The target is an IS110 family transposase from Eubacteriales, possibly a single domain of it.

Target sequence: MIKENFIYVGIDLHKETHTAVMIDCYNQKLGEITFPNRPADFPKLVTKVKKCNTDGKEVVYGLENAYGYGRALAVWLIDKGYLVKDVNTAISHRQAKHRGAMYRKSDSDDVEAIALATLNMLDKLPNACPNDAY

Starting binder sequence: PSDAEIKARLAREFIAKADKIEAQFKSEDDRRLVRSRKAAIERLKGKLSVEKQYRVVLIALDFLEEQLAEAQ

Structure prediction before any mutation:
């Protein structure tokens, strides 16, 4: 029920560019965008999400690596008032030990997995906190 | 076992558990939630590292089990 009220945006974060995939609660792909890792280009993401959100649903952004290459985007989205979730902790749920290094290298197909994890764990994911000390 | 063999086993085990969960739902909307996750796991199994596929499968199964518990 509550899951049907959201669009889930998974974002795979890289040094030069970011790629986002938008899905519904049934994992149907609504759109995709790749954009430069520059603040001037970040509005392109929100514009694309709005175009994909024809039903006016709520939006959640799930970010892997929000404390590395994705920090600027995460801060920007939070400052604009968007809901941003940290997907790294989904991986460390039951199976993984807590890791000192939260970074993992990902390939281009990871964005779909990030979006799916955001969808399946919405209620359990912490909000991203890239502005925390350190 | 090879990475491909591990990934095939993970997908197969997920599908088997998901089928049992699907059979327990009364609502077609809930069954659609199961079918969508089966399709997602099949789509992703050849595209992810073993570790990431394991995580994706575990998260999806946990979600489906929680949905079943809420429906009962």
């Amino acid at each position: 029920m509550i899951k049907e009220n959201f669009i889930y945006v998974g974002i795979d974060l890289h040094k030069e560019t970011h790629t986002a995939v938008m899905i519904d609660c049934y994992n149907q792909k609504l759109g995709e965008i790749t954009f430069p890792n520059r603040p001037a280009d970040f509005p392109k993401l929100v514009t694309k999400v709005k175009k994909c959100n024809t039903d006016g649903k709520e939006v959640v952004y799930g970010l892997e690596n929000a404390y590395g290459y994705g920090r600027a985007l995460a801060v920007w989205l939070i400052d604009k008032g968007y809901l941003v979730k940290d997907v790294n902790t989904a991986i460390s749920h039951r199976q993984a030990k807590h890791r000192g290094a939260m970074y993992r290298k990902s390939d281009s197909d990871d964005v779909e997995a990030i979006a799916l994890a955001t969808l399946n764990m919405l209620d359990k994911l912490p909000n991203a906190c890239p502005n925390d000390a350190y | 076992p090879s990475d491909a063999e591990i990934k095939a086993r993970l997908a197969r085990e997920f599908i088997a558990k998901a089928d049992k969960i699907e059979a327990q739902f009364k609502s077609e909307d809930d069954r659609r939630l199961v079918r969508s996750r089966k399709a997602a796991i099949e789509r992703l199994k050849g595209k992810l590292s073993v570790e990431k596929q394991y995580r994706v499968v575990l998260i999806a199964l946990d979600f489906l089990e929680e949905q079943l518990a809420e429906a009962q």

All structures and binding effects described here are computed predictions, not measurements.

The first variant changes binder Asp29 to Asn and Glu51 to Tyr, which together raise predicted affinity. In helix 2, residue 29 only grazes target Tyr26 in either form. In helix 3, Glu51 has no lasting partner, whereas the tyrosine rests against target Ser92 and His93. The added ring surface is the likelier source of the gain, though neither edit is tested alone. Both are carried forward.

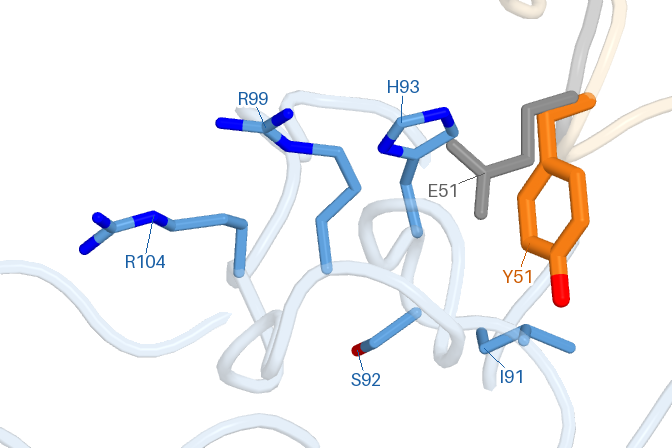
Glu51 to Tyr near target Ser92 and His93, with the old side chain gray, the new one orange and target residues blue. In every panel, a dashed line is a polar contact in that particular model; the text counts only contacts that most of the models share.

Arg43 to Lys with Arg55 to His is a large loss for predicted binding. Residue 43, in helix 2, keeps its salt bridge to target Glu112. In helix 3, Arg55 hydrogen-bonds to the backbone of target Ala90 and lies against Ile91, while the shorter histidine merely touches Ala90. Binder Lys47 gains a salt bridge to target Asp109, but Tyr51 and Ile59 each give up some packing. Either edit could be responsible.

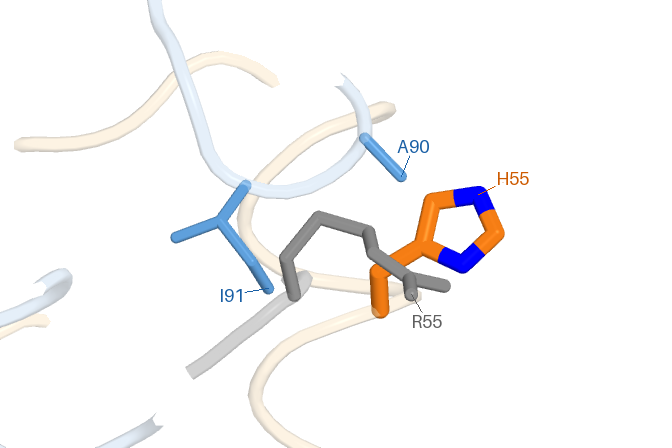
Arg55 to His beside target Ala90 and Ile91.

The variant with Arg43 to Gln and Phe63 to His is predicted to perform far worse than the best design so far. It cannot be placed reliably on the target, so only the old contacts offer clues. Glutamine lacks the charge that pairs with target Glu112, and histidine is smaller and more polar than the helix 3 phenylalanine resting against target Lys3 and Asn120.

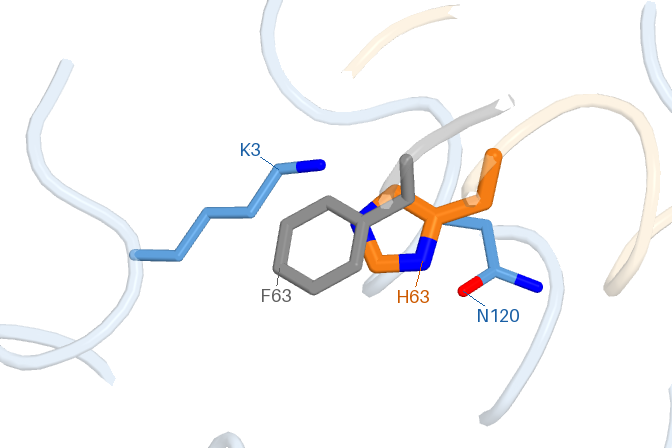
Phe63 to His beside target Lys3 and Asn120.

Ser36 to Ala sharply lowers predicted affinity and leaves the binding position uncertain. The serine, in helix 2, sits against target Tyr26. Removing its hydroxyl seems to matter, but that packing contact alone does not explain so large an effect.

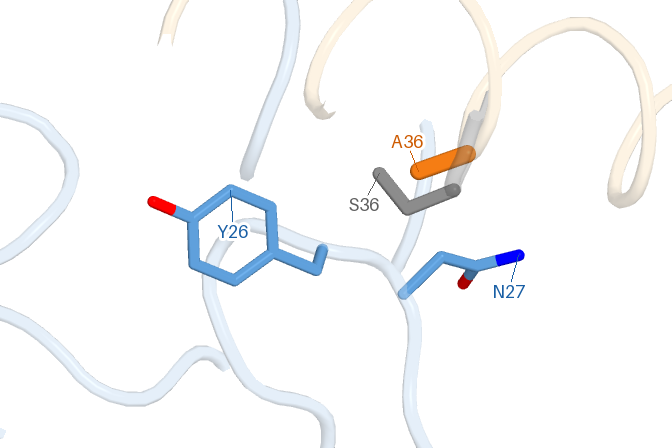
Ser36 to Ala near target Tyr26 and Asn27.

On its own, Arg43 to Lys is a heavy loss for modelled binding. The salt bridge to target Glu112 survives, yet the binder shifts. Its Tyr51 leaves target His93, and its Arg55 trades the Ala90 backbone hydrogen bond for a salt bridge to target Glu64. In this setting, conserving charge is evidently not enough to conserve the fit.

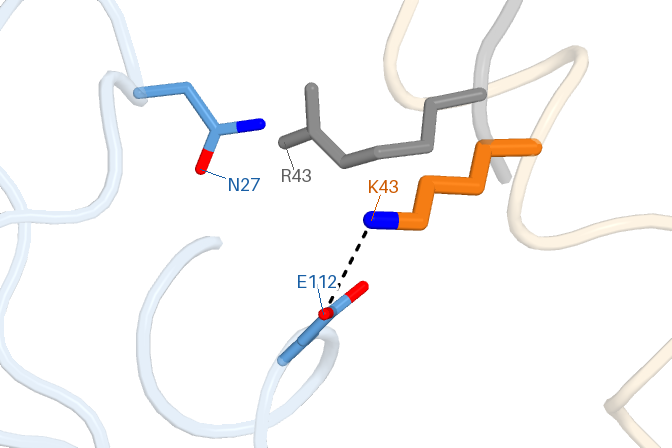
Arg43 to Lys with target Asn27 and Glu112.

With Asn29 to Ser and Leu44 to Val, the binder is expected to fare far worse than the best design so far. No dependable placement emerges. Both original helix 2 residues make only glancing contact, Asn29 with target Tyr26 and Leu44 with target Glu112, Ala113 and Leu116. Valine is shorter and favors helices less than leucine, which may contribute, but the contacts say little.

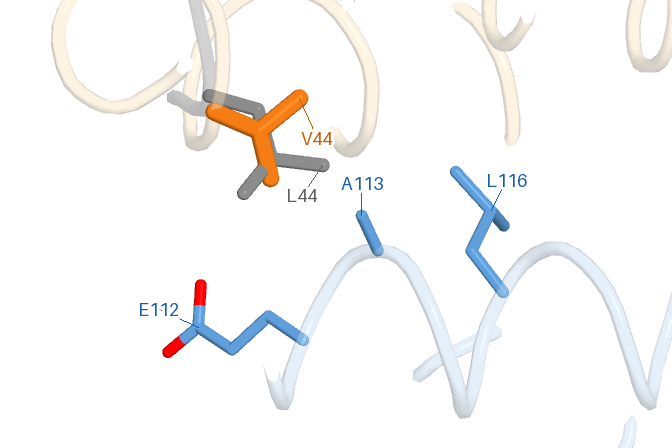
Leu44 to Val near target Glu112, Ala113 and Leu116.

Lys47 to Thr and Leu48 to Val together cut predicted affinity steeply, and the modelled complex becomes unreliable. Lys47, in helix 2, has no steady partner at this stage, while Leu48, in the following loop, covers target Ala113. Valine may not reach that far, and two side chains branched close to the backbone could strain the turn.

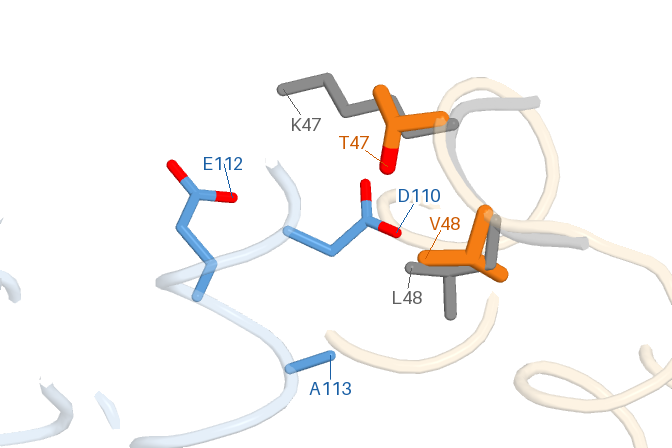
Lys47 to Thr and Leu48 to Val, overlaid on the earlier design's pose, near target Asp110, Glu112 and Ala113.

Arg37 to Gln is a gain for predicted binding. The helix 2 arginine hydrogen-bonds to target Asn120 and the Cys25 backbone, and lies against Leu119. Glutamine keeps only the Asn120 bond. Elsewhere, binder Lys52 settles against target Asp110 and Ile59 leaves Asn120. The contacts do not readily explain the gain, although a smaller, neutral side chain may be easier to accommodate here. The edit is kept.

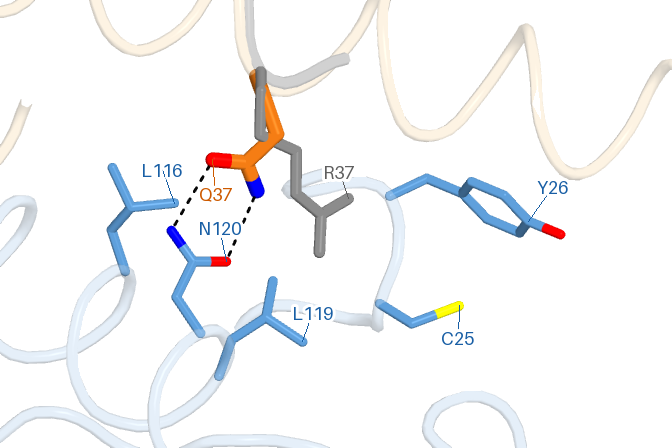
Arg37 to Gln among target Cys25, Leu119 and Asn120.

Against the target, the Leu48 to Asn variant is predicted to do far worse than the best design so far. Its position cannot be trusted. The loop leucine now touches both Asp110 and Ala113 of the target, and a polar amide is probably a poor cover for alanine's methyl group.

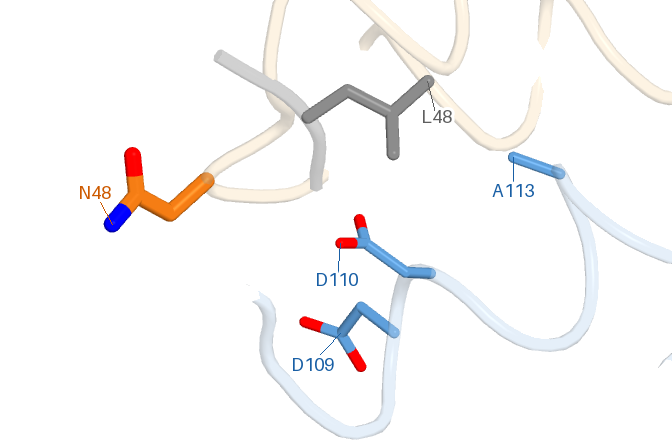
Leu48 to Asn, overlaid on the earlier design's pose, near target Asp110 and Ala113.

Combining Ala40 to Ser with Ile59 to Met greatly lowers computed affinity. In helix 2, Ala40 rests on target Leu116, whereas serine hydrogen-bonds to target Asn27 instead. In helix 3, methionine keeps isoleucine's contacts with target Ala90 and Met121 and adds Ala117, while binder Lys52 leaves target Asp110. The new contacts may not repay the lost nonpolar fit at Leu116 or methionine's greater flexibility.

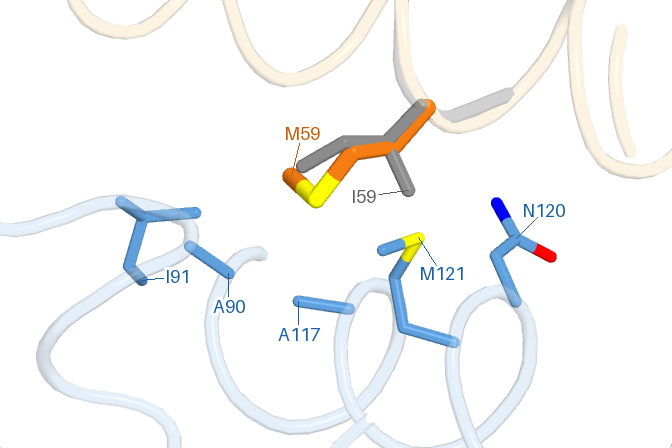
Ile59 to Met among target Ala90, Ala117 and Met121.

Gln37 to Asn with Val56 to Glu is a major loss for expected binding. The binder has no well-defined placement. Asparagine may be too short to reach target Asn120. Val56, in helix 3, brushes target Ile91, Ala113 and Leu116, so glutamate would bring a charge into a nonpolar patch, which is usually costly.

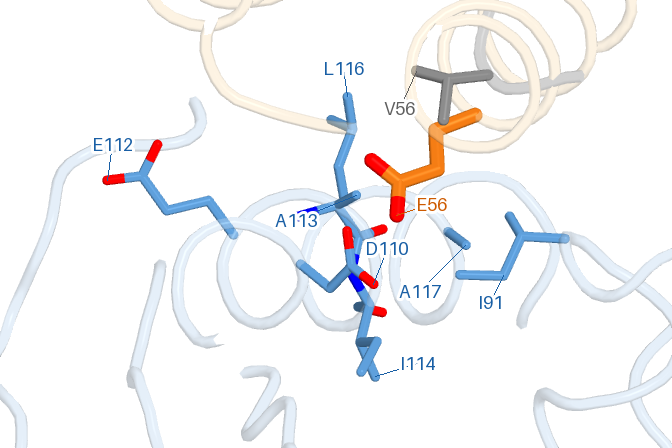
Val56 to Glu, overlaid on the earlier design's pose, near target Ile91, Ala113 and Leu116.

The variant with Arg43 to Lys and Val56 to Ile is predicted to outperform the best design so far. Lys43 maintains the salt bridge to target Glu112. Isoleucine, one carbon larger than valine, turns light contact into firm packing against target Ile91 and Ala113, and binder Ile59 regains target Asn120. Because Lys43 alone was unfavorable earlier, better filling at position 56 is a plausible explanation, though Gln37 has also arrived since then. Both edits are carried forward.

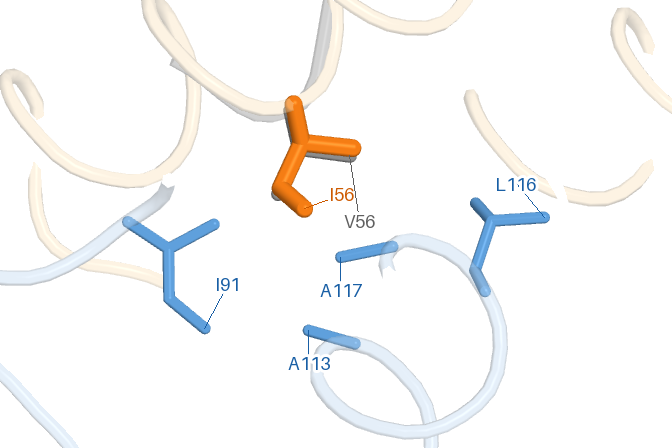
Val56 to Ile beside target Ile91 and Ala113.

Gln37 to Glu and Lys52 to Tyr bring predicted affinity down sharply, with no credible binding position. Glutamate cannot donate a hydrogen bond to target Asn120 as glutamine can. Lys52, in helix 3, now forms a salt bridge with target Glu64 and leans on Ile91, and tyrosine cannot supply that charge. Both edits also make the binder more negative against a site containing several acidic residues.

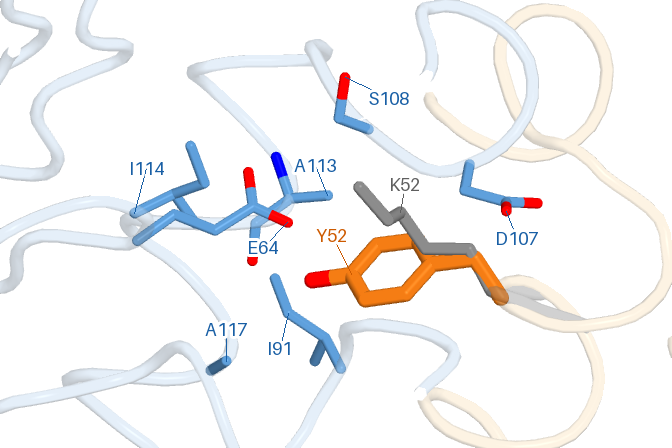
Lys52 to Tyr, overlaid on the earlier design's pose, near target Glu64 and Ile91.

Tyr51 to Thr with Glu66 to Trp amounts to a large loss for modelled binding. Tyrosine's packing against target Ser92 and His93 disappears, as does the salt bridge from Glu66, in helix 3, to target Lys124. Neither replacement finds a stable partner. The binder shifts, and its Arg55 and Ile59 both lose target Ala90, suggesting that the replaced residues help hold this helix in place.

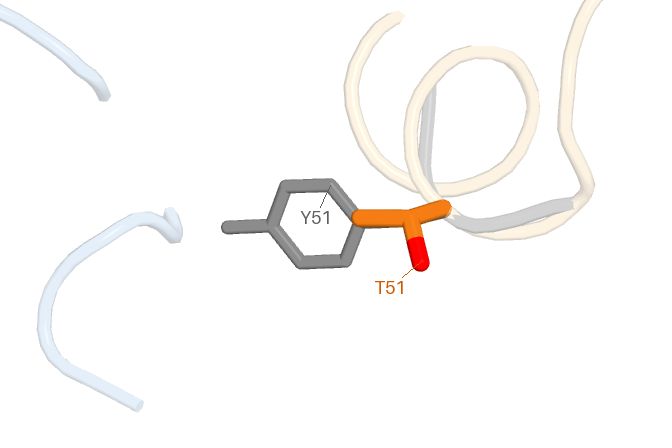
Tyr51 to Thr, with the old binder overlaid on the new pose and no target residue near enough to draw.

With Gln37 to Arg and Ala40 to Met, predicted performance falls far below that of the best design so far. The placement is again doubtful. The first edit undoes an earlier gain, and the second puts a long side chain where alanine fits against target Leu116, so crowding is a reasonable guess.

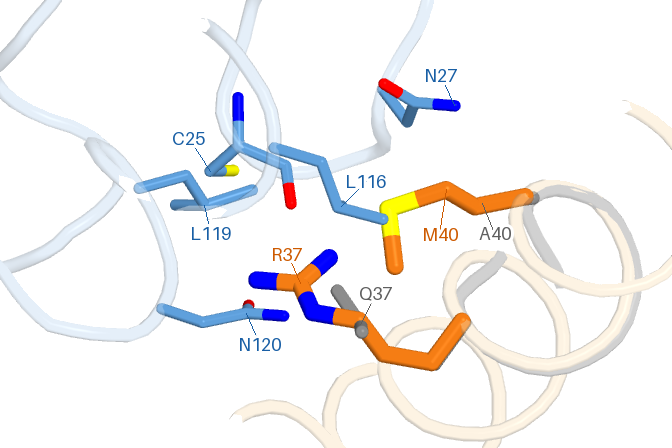
Gln37 to Arg and Ala40 to Met, overlaid on the earlier design's pose, near target Leu116, Leu119 and Asn120.

Lys43 to Tyr with Leu44 to Ala lowers predicted affinity. Tyrosine still touches target Glu112 but forms no salt bridge. Leu44 now rests against target Ala113, a contact that alanine does not sustain, and binder Tyr51 slips off target Ser92. Lost charge pairing and lost nonpolar surface may both contribute.

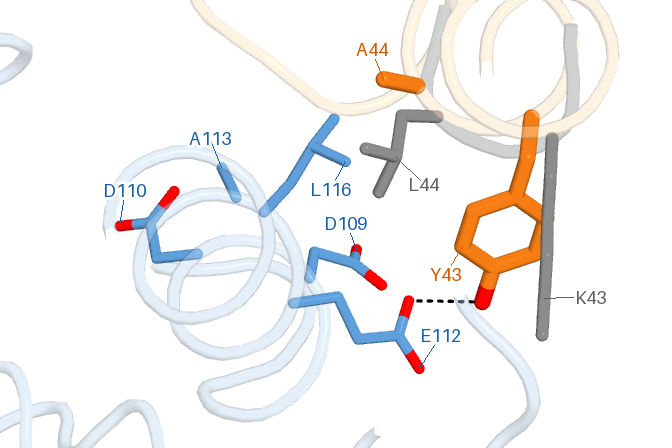
Lys43 to Tyr and Leu44 to Ala near target Glu112 and Ala113.

Arg32 to Tyr with Gln37 to Arg is a severe loss for predicted binding. Residue 32, in helix 2, lies against target Tyr26 either way, and Arg37 recovers its original contacts with target Cys25, Leu119 and Asn120. The binder shifts, however, picking up target Asn27, Tyr103 and Asp107, while its Tyr51 loses target His93 and its Arg55 loses the Ala90 backbone bond. The result fits the earlier preference for Gln37, but Tyr32 may share the blame.

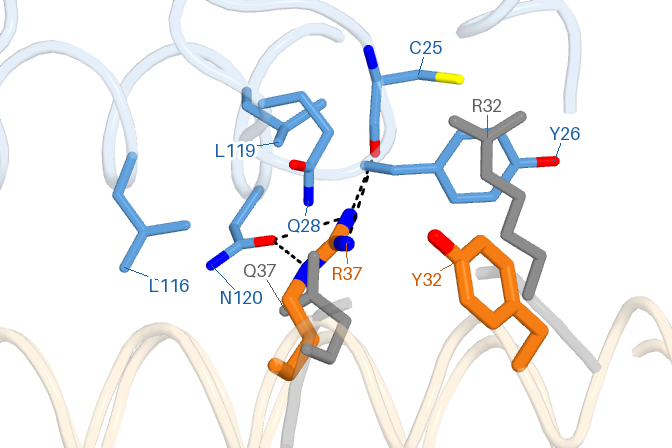
Arg32 to Tyr and Gln37 to Arg near target Cys25, Tyr26 and Asn120.

The best design overall carries Asp29 to Asn, Arg37 to Gln, Arg43 to Lys, Glu51 to Tyr and Val56 to Ile. It is predicted to bind far better than the starting binder, with a confidently modelled interface.

Final binder sequence: PSDAEIKARLAREFIAKADKIEAQFKSENDRRLVRSQKAAIEKLKGKLSVYKQYRIVLIALDFLEEQLAEAQ

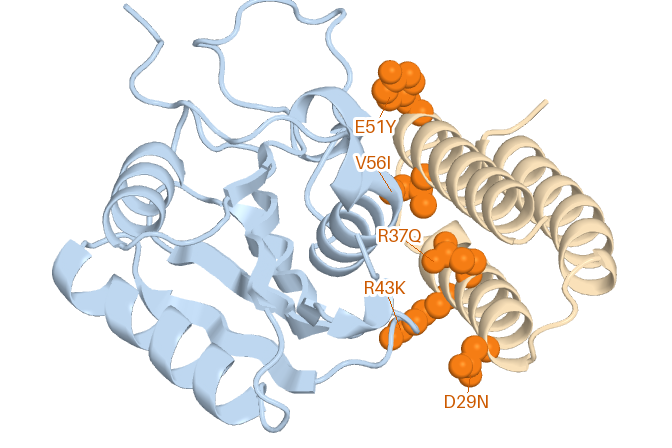
The final complex, with the target pale blue, the binder pale orange and side chains that differ from the start as orange spheres.

The predictions favor a closely fitted nonpolar center. Binder Leu44, Leu48 and Ile56 gather around target Ala113, with Ile56 also reaching Ile91. A small Ala40 meets target Leu116, and Ile59 meets Ala90 and Met121. Around this center, binder Arg32, Leu33 and Ser36 enclose target Tyr26, while the rings of Tyr51 and Phe63 cover target His93 and Lys3, respectively.

Among polar contacts, the models favor a neutral Gln37 bonding to target Asn120 and a long Arg55 reaching the Ala90 backbone. They also favor complementary charges: binder Lys43 and Lys47 at target Glu112, Lys52 at Glu64, and Glu66 at Lys124.

The changes to avoid, by these predictions, are shortening the central side chains or making them polar, enlarging position 40, removing the Ser36 hydroxyl and giving up salt bridges. Most of these lessons come from paired edits and remain tentative, and even a conservative exchange such as Arg43 to Lys needs judging in the binder that carries it.